This nanobody, a single-domain antibody, was modelled against a DUF4440 domain-containing protein from Lysobacter. Both chains are numbered sequentially, so the nanobody's numbers follow no antibody scheme.

Target sequence: MDTVALQAHLLELEQRLLQPATRASVAALDGLVADDFVEIASSGRAFGKDEVLTRLPREAGLFQYRIEDFSLRLLGAGLALATYRATIVDADAARPARHSLRSSLWRHEDAGWRMVFHQGTPIAADRD

Starting nanobody sequence: QVQLVESGGGSVQAGGSLRLSCAASGSTLSVKVYGWFRQAPGKEREGVAALYPSGGLTYYANSVKGRFTVSLDNAKNTVYLQMNSLKPEDTALYYCAAALRYVLSSTDPSQYDYWGQGTQVTVSA

The starting design sat on a helical stretch near the target's N-terminus. From CDR2, Y52 packed on the target's V4, A5 and A8, L57 on Q7 and A8, and Y59 on D2 and V4, while S54 hydrogen-bonded to Q15. From CDR3, Y102 packed on A8, H9 and E12, and S106 hydrogen-bonded to D2 through both its backbone and its side chain.

Structures and binding outcomes alike were computed here, never measured; any effect on binding is a prediction. Each mutant was built from the parent sequence, meaning the best-ranked design so far, and replaced it only by ranking higher.

## Mutant 1: positions 57, 102 and 107

Three replacements went in together: L57→T in CDR2, and Y102→T and T107→F in CDR3. In the parent sequence, L57 covered the target's Q7 and A8, Y102 covered A8, H9 and E12, and T107 only grazed D2.

Introduce all three and what you got was a predicted decline in binding, so the starting design remained the parent. The model found no reliable placement for the new side chains. Threonine is smaller than leucine or tyrosine, so lost coverage may have contributed, but the three effects cannot be separated.

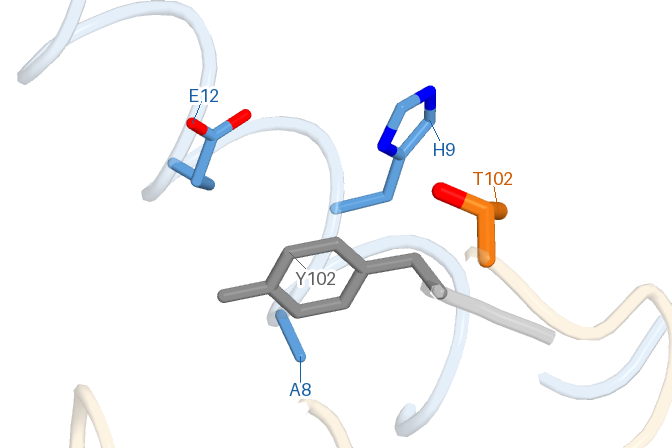
Y102→T laid onto the earlier design's pose, with the old side chain gray, the new one orange and target residues A8, H9 and E12 blue. Dashes in these pictures mark polar contacts in a single prediction; the description keeps to bonds found in a majority of the models.

## Mutant 2: position 105

S105→Q changed a small CDR3 residue that made only slight contact with the target's D2 and A5.

In the presence of S105→Q, binding to the target appeared diminished in the model, and the parent sequence was kept. No dependable contacts emerged for Q105. Glutamine is longer than serine, and the extra length may have been hard to fit here.

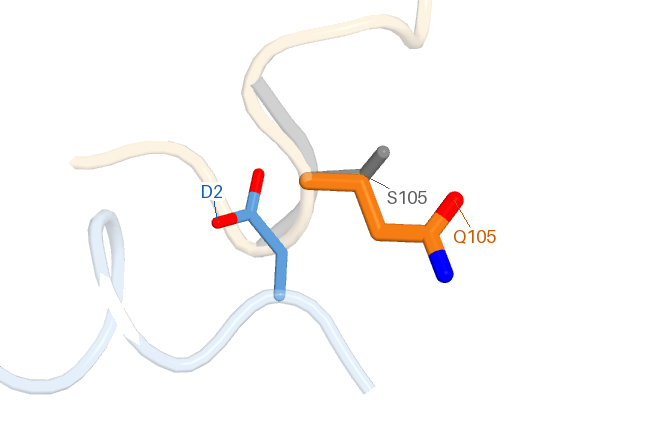
S105→Q beside target residue D2.

## Mutant 3: position 59

Y59→H exchanged one aromatic ring for another in CDR2. Y59 had packed on the target's D2 and V4.

The short version for Y59→H: likely worse binding, as predicted, and no change of parent. H59 had no pose worth trusting. Histidine is smaller and more polar than tyrosine, which probably suited the greasy side chain of V4 less well.

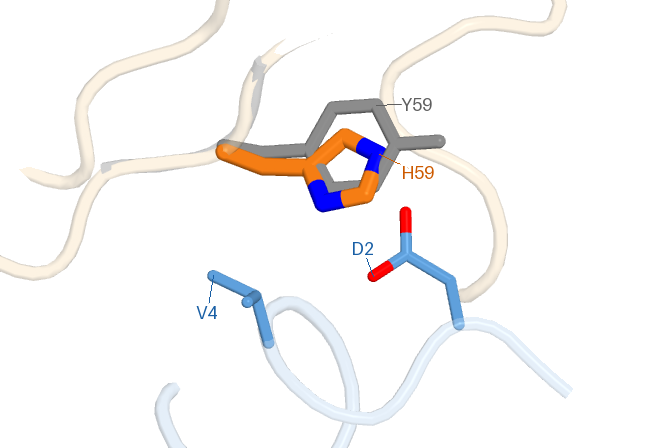
Y59→H laid onto the earlier design's pose, with target residues D2 and V4.

## Mutant 4: positions 52, 102 and 103

This mutant combined Y52→V in CDR2 with Y102→G and V103→F in CDR3. Y52 had packed on the target's V4, A5 and A8, and Y102 on A8, H9 and E12; V103 just brushed A5.

Introduce this trio and what you got was, by prediction, a decline in binding. The parent sequence stood. None of the new residues settled into a confident position. Two tyrosines had given way to much smaller residues, a plausible cause, though V103→F was altered at the same time.

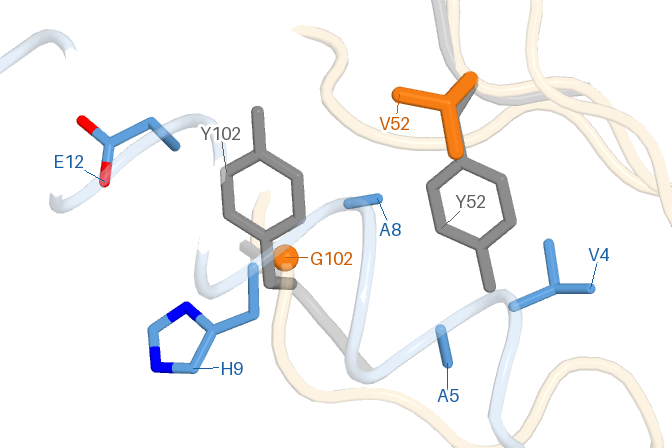
Y52→V and Y102→G laid onto the earlier design's pose, with target residues V4, A5, A8, H9 and E12.

## Mutant 5: position 106, aspartate

S106→D replaced the CDR3 serine whose backbone and side chain both hydrogen-bonded to the target's D2.

In the presence of S106→D, predicted binding to the target appeared diminished, and the mutant was set aside. The contacts of D106 could not be modelled with confidence. Aspartate is bulkier than serine and negatively charged, like D2 itself, so crowding, repulsion or both may have been involved.

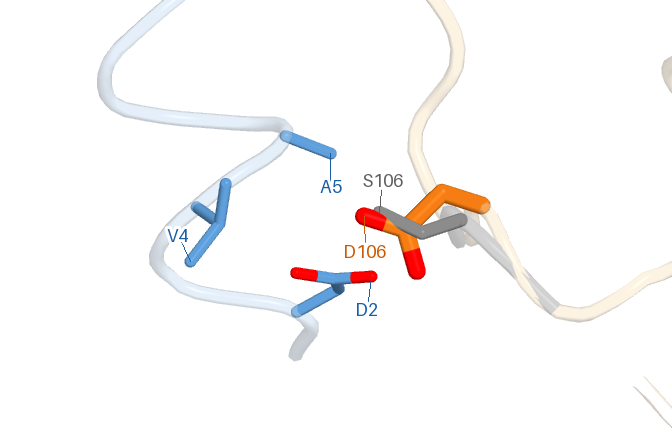
S106→D laid onto the earlier design's pose, with target residues D2, V4 and A5.

## Mutant 6: position 106, asparagine

S106→N tested the same position with a neutral side chain close to aspartate in size. The parent still had S106, with its two kinds of hydrogen bond to the target's D2.

The short version for S106→N: likely worse binding, again only a prediction, and the parent sequence carried on. N106 had no trustworthy pose either. Since asparagine has no charge, repulsion alone cannot explain both results; greater size than serine is the likelier common thread.

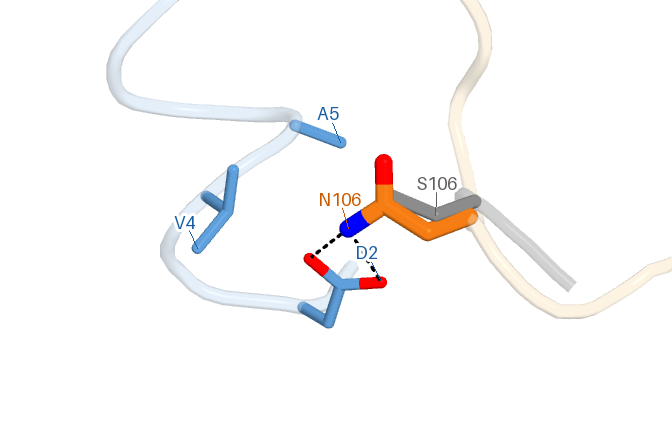
S106→N near target residues D2, V4 and A5.

## Mutant 7: position 54, tyrosine

S54→Y put a large aromatic residue in CDR2 where a small serine had hydrogen-bonded to the target's Q15.

Introduce S54→Y and what you got was a large predicted improvement in binding, and this mutant became the parent sequence. Y54 packed on L11, E12 and Q15. The gain probably came from its broader surface, including contact with greasy L11. It came despite K32 of the nanobody now lying close to the target's R16, a pairing of like charges.

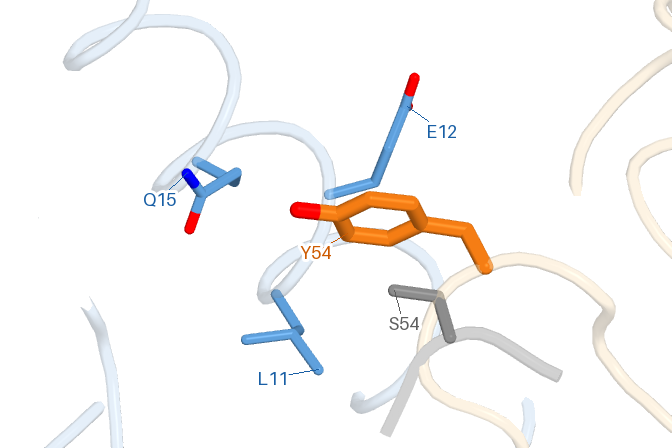
S54→Y with target residues L11, E12 and Q15.

## Mutant 8: positions 54, 102 and 104

Y54→N, Y102→F and L104→P were made together. In the parent, Y54 packed on the target's L11, E12 and Q15, Y102 packed on A8, H9 and E12, and L104 shared a backbone-to-backbone hydrogen bond with D2.

In the presence of these replacements, binding to the target appeared greatly diminished, on the model's reckoning. The parent sequence was unchanged. The new contacts were left unresolved. Proline is rigid and lacks a backbone N–H, so the link to D2 may have suffered, but no single replacement can be blamed.

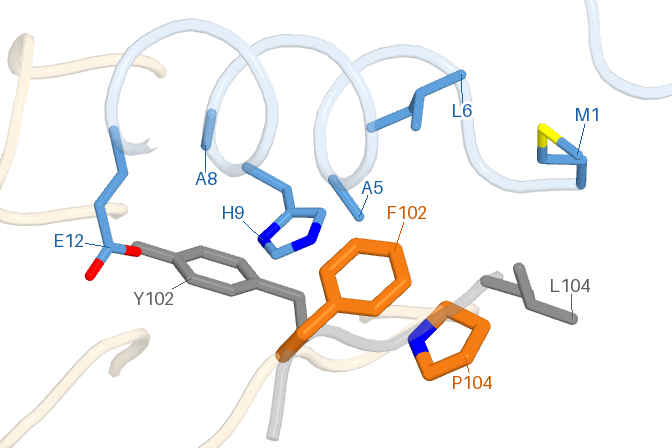
Y102→F and L104→P with target residues M1, A5, L6, A8, H9 and E12.

## Mutant 9: position 57, lysine

L57→K swapped a greasy CDR2 side chain, packed on the target's Q7 and A8, for a long charged one.

The short version for L57→K: likely much worse binding, according to the prediction, so the parent sequence was retained. K57 could not be placed reliably. Lysine's charge prefers water, and a spot beside A8 probably offered it little in return.

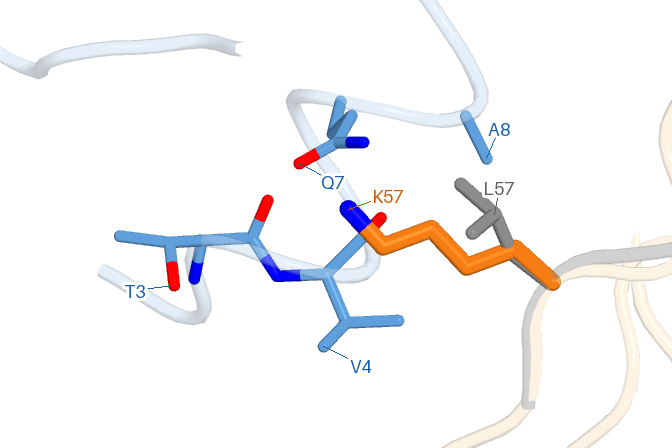
L57→K laid onto the earlier design's pose, with target residues T3, V4, Q7 and A8.

## Mutant 10: positions 28, 103 and 104

T28→I in CDR1 was joined by V103→G and L104→W in CDR3. T28 had no steady contact with the target, V103 lightly touched A5, and L104 bonded backbone to backbone with D2.

Introduce the three together and what you got was a predicted improvement in binding, making this the new parent sequence. W104 packed on the target's H108 and W113, in its strands. G103 still only skimmed A5, and I28 had no steady contact. The tryptophan's large aromatic surface is the likeliest contributor, though it was never tested alone.

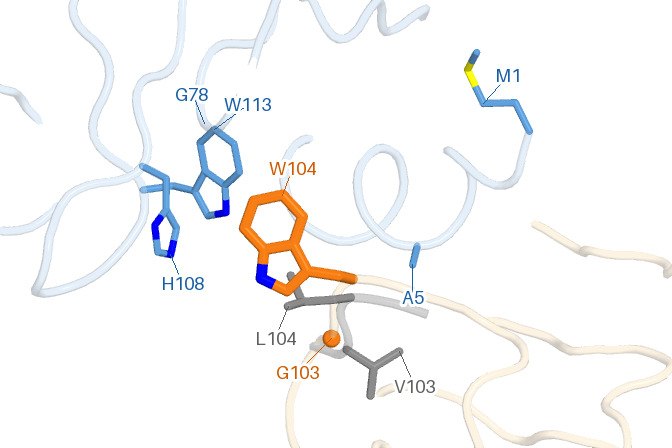
V103→G and L104→W with target residues M1, A5, G78, H108 and W113.

## Mutant 11: position 54, valine

Y54→V trimmed the CDR2 tyrosine that had packed on the target's L11, E12 and Q15.

In the presence of Y54→V, binding to the target appeared enhanced in the prediction, and the mutant was adopted as the parent sequence. V54 packed on A8, L11 and E12, gaining A8 and giving up Q15. A compact, greasy side chain may simply have matched A8 and L11 better.

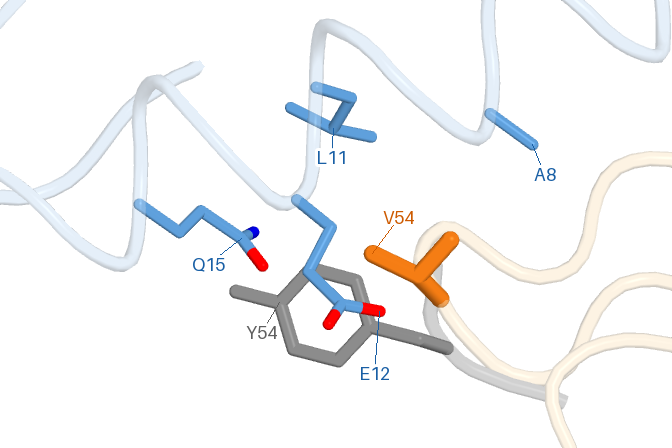
Y54→V with target residues A8, L11, E12 and Q15.

## Mutant 12: position 55

G55→P stiffened CDR2 right next to V54. G55 itself had made only glancing contact with the target's L11.

The short version for G55→P: likely worse binding, in the model's estimate, and the parent sequence held its place. P55 did pack on L11, but V54 lost its contacts with A8, L11 and E12. Rigid proline may have disturbed its neighbor, costing more than it added.

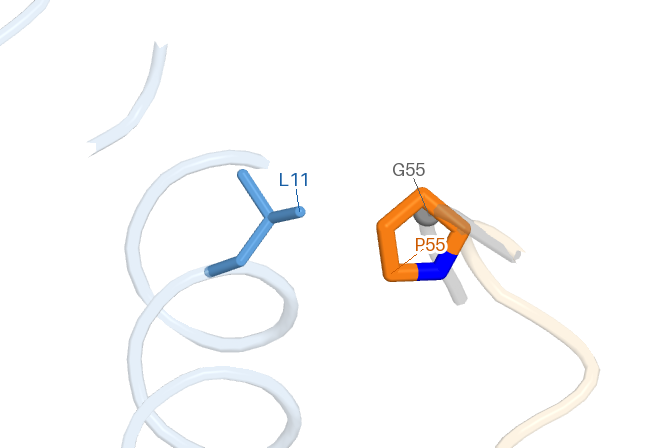
G55→P with target residue L11.

## Mutant 13: position 52

Y52→V was now tried alone. Y52 packed on the target's V4, A5 and A8.

Introduce Y52→V and what you got was a steep predicted decline in binding; the parent sequence remained. V52 kept only A8, and V54 lost A8, L11 and E12. New contacts appeared elsewhere: W104 with G78, and hydrogen bonds to D2 from S105 and from the backbone of T107. They evidently did not compensate. Valine is probably too small to cover what tyrosine did.

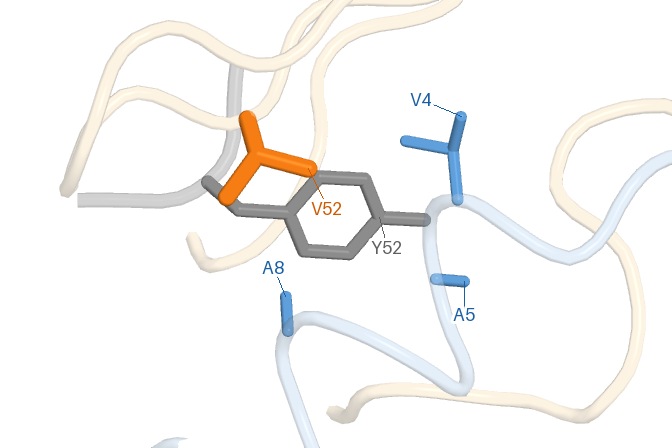
Y52→V with target residues V4, A5 and A8.

## Mutant 14: positions 54, 57 and 102

V54→Y, L57→S and Y102→R came as a set. V54 packed on the target's A8, L11 and E12, and L57 on Q7 and A8. Y102 packed on A8, H9 and E12, and in this parent also hydrogen-bonded to E12.

In the presence of this set, binding to the target appeared strongly diminished, computationally speaking, and the parent sequence was kept. No firm contacts could be assigned. Serine offers less greasy surface than leucine, which may have mattered, but the shares remain unknown.

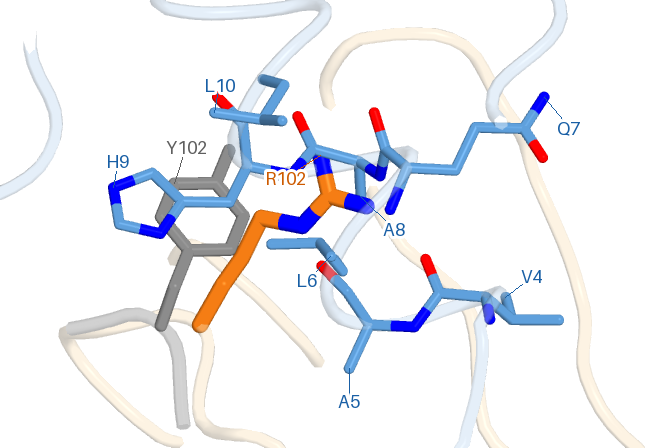
Y102→R laid onto the earlier design's pose, with target residues V4, A5, L6, Q7, A8, H9 and L10.

## Mutant 15: positions 55, 57 and 58

G55→E, L57→D and T58→I all fell in CDR2. L57 packed on the target's Q7 and A8, while G55 and T58 made marginal contact with L11 and V4 respectively.

The short version for this combination: likely far worse binding, as modelled, with the parent sequence untouched. The replacements had no clear resting place. Two negative charges had entered a loop facing greasy residues and E12, an unfavorable setting on general grounds, though T58→I may have played a part.

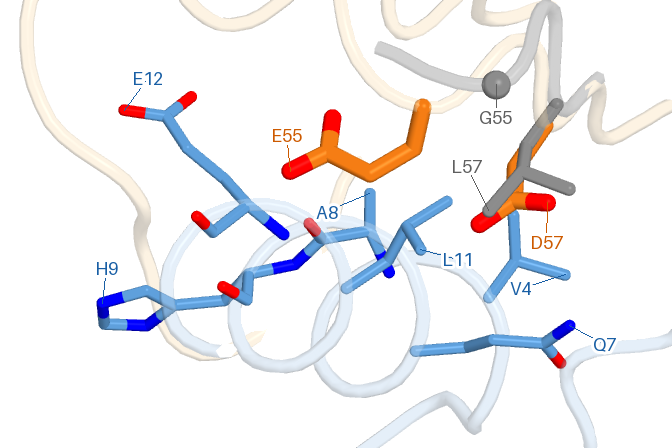
G55→E and L57→D laid onto the earlier design's pose, with target residues V4, Q7, A8, H9, L11 and E12.

## Mutant 16: positions 32, 102 and 106

K32→P in CDR1 was combined with Y102→H and S106→P in CDR3. In this parent, K32 packed on the target's E12 and formed a salt bridge with it. Y102 packed on A8, H9 and E12 and hydrogen-bonded to E12, and S106 held D2 by backbone and side chain.

Introduce these three and what you got was a large predicted decline in binding, leaving the parent sequence in place. The model could not settle the new residues. Proline cannot form K32's salt bridge, a likely loss, but one of several.

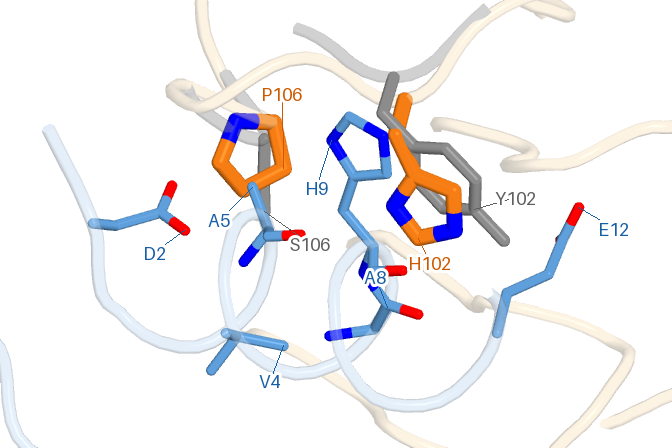
Y102→H and S106→P laid onto the earlier design's pose, with target residues D2, V4, A5, A8, H9 and E12.

## Mutant 17: position 54, histidine

V54→H exchanged the greasy CDR2 valine, packed on the target's A8, L11 and E12, for a polar ring.

In the presence of V54→H, binding to the target appeared diminished, as far as the model can tell, and the parent sequence was not replaced. H54 packed on E12 and Q15 and hydrogen-bonded to Q15, but no longer touched A8 or L11. The new hydrogen bond probably did not repay that lost greasy contact.

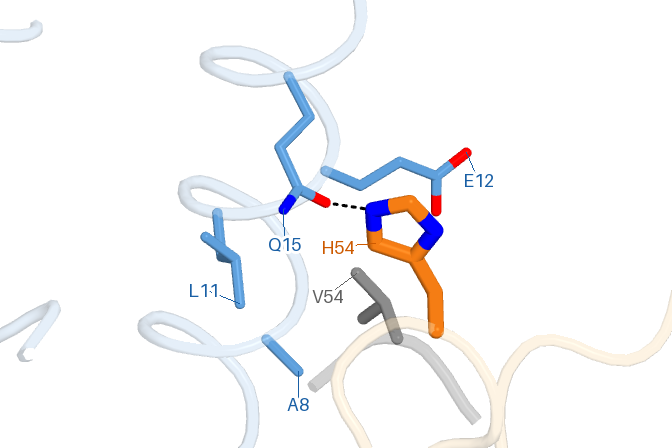
V54→H with target residues A8, L11, E12 and Q15.

## The final design and what this target wants

The best design overall was mutant 11, predicted to bind far better than the start. It carried T28→I, S54→V, V103→G and L104→W.

Final nanobody sequence: QVQLVESGGGSVQAGGSLRLSCAASGSILSVKVYGWFRQAPGKEREGVAALYPVGGLTYYANSVKGRFTVSLDNAKNTVYLQMNSLKPEDTALYYCAAALRYGWSSTDPSQYDYWGQGTQVTVSA

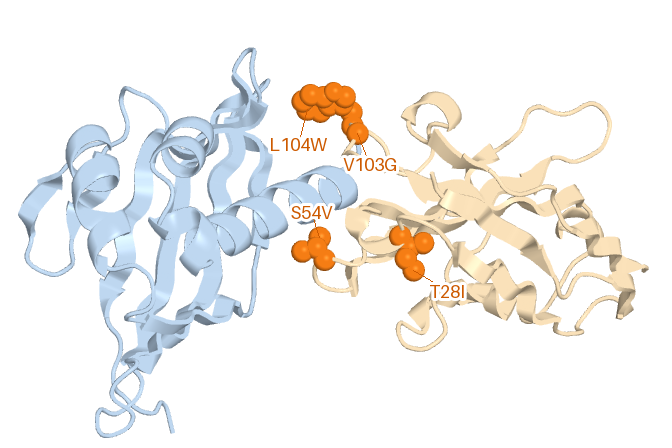
The whole final complex, with the target pale blue, the nanobody pale orange and the side chains that differ from the start shown as orange spheres.

The predictions favor a binder that lays greasy and aromatic side chains along the target's V4, A5, A8 and L11, with polar contacts at the edges. At position 54, tyrosine and then valine, both touching L11, outranked the serine and histidine that bonded to Q15 instead. Keep leucine at 57: lysine alone was much worse, and the mutants with threonine, serine or aspartate there also fell. Keep tyrosine at 52 and 59, where valine and histidine, respectively, failed to match it.

At 106, small serine suits D2; aspartate and asparagine each ranked lower. Tryptophan at 104 looks useful against H108 and W113, and tyrosine at 102 and lysine at 32 seem suited to E12, but replacements at these three positions were only ever tested in combinations. Avoid proline at 55, and glutamine at 105.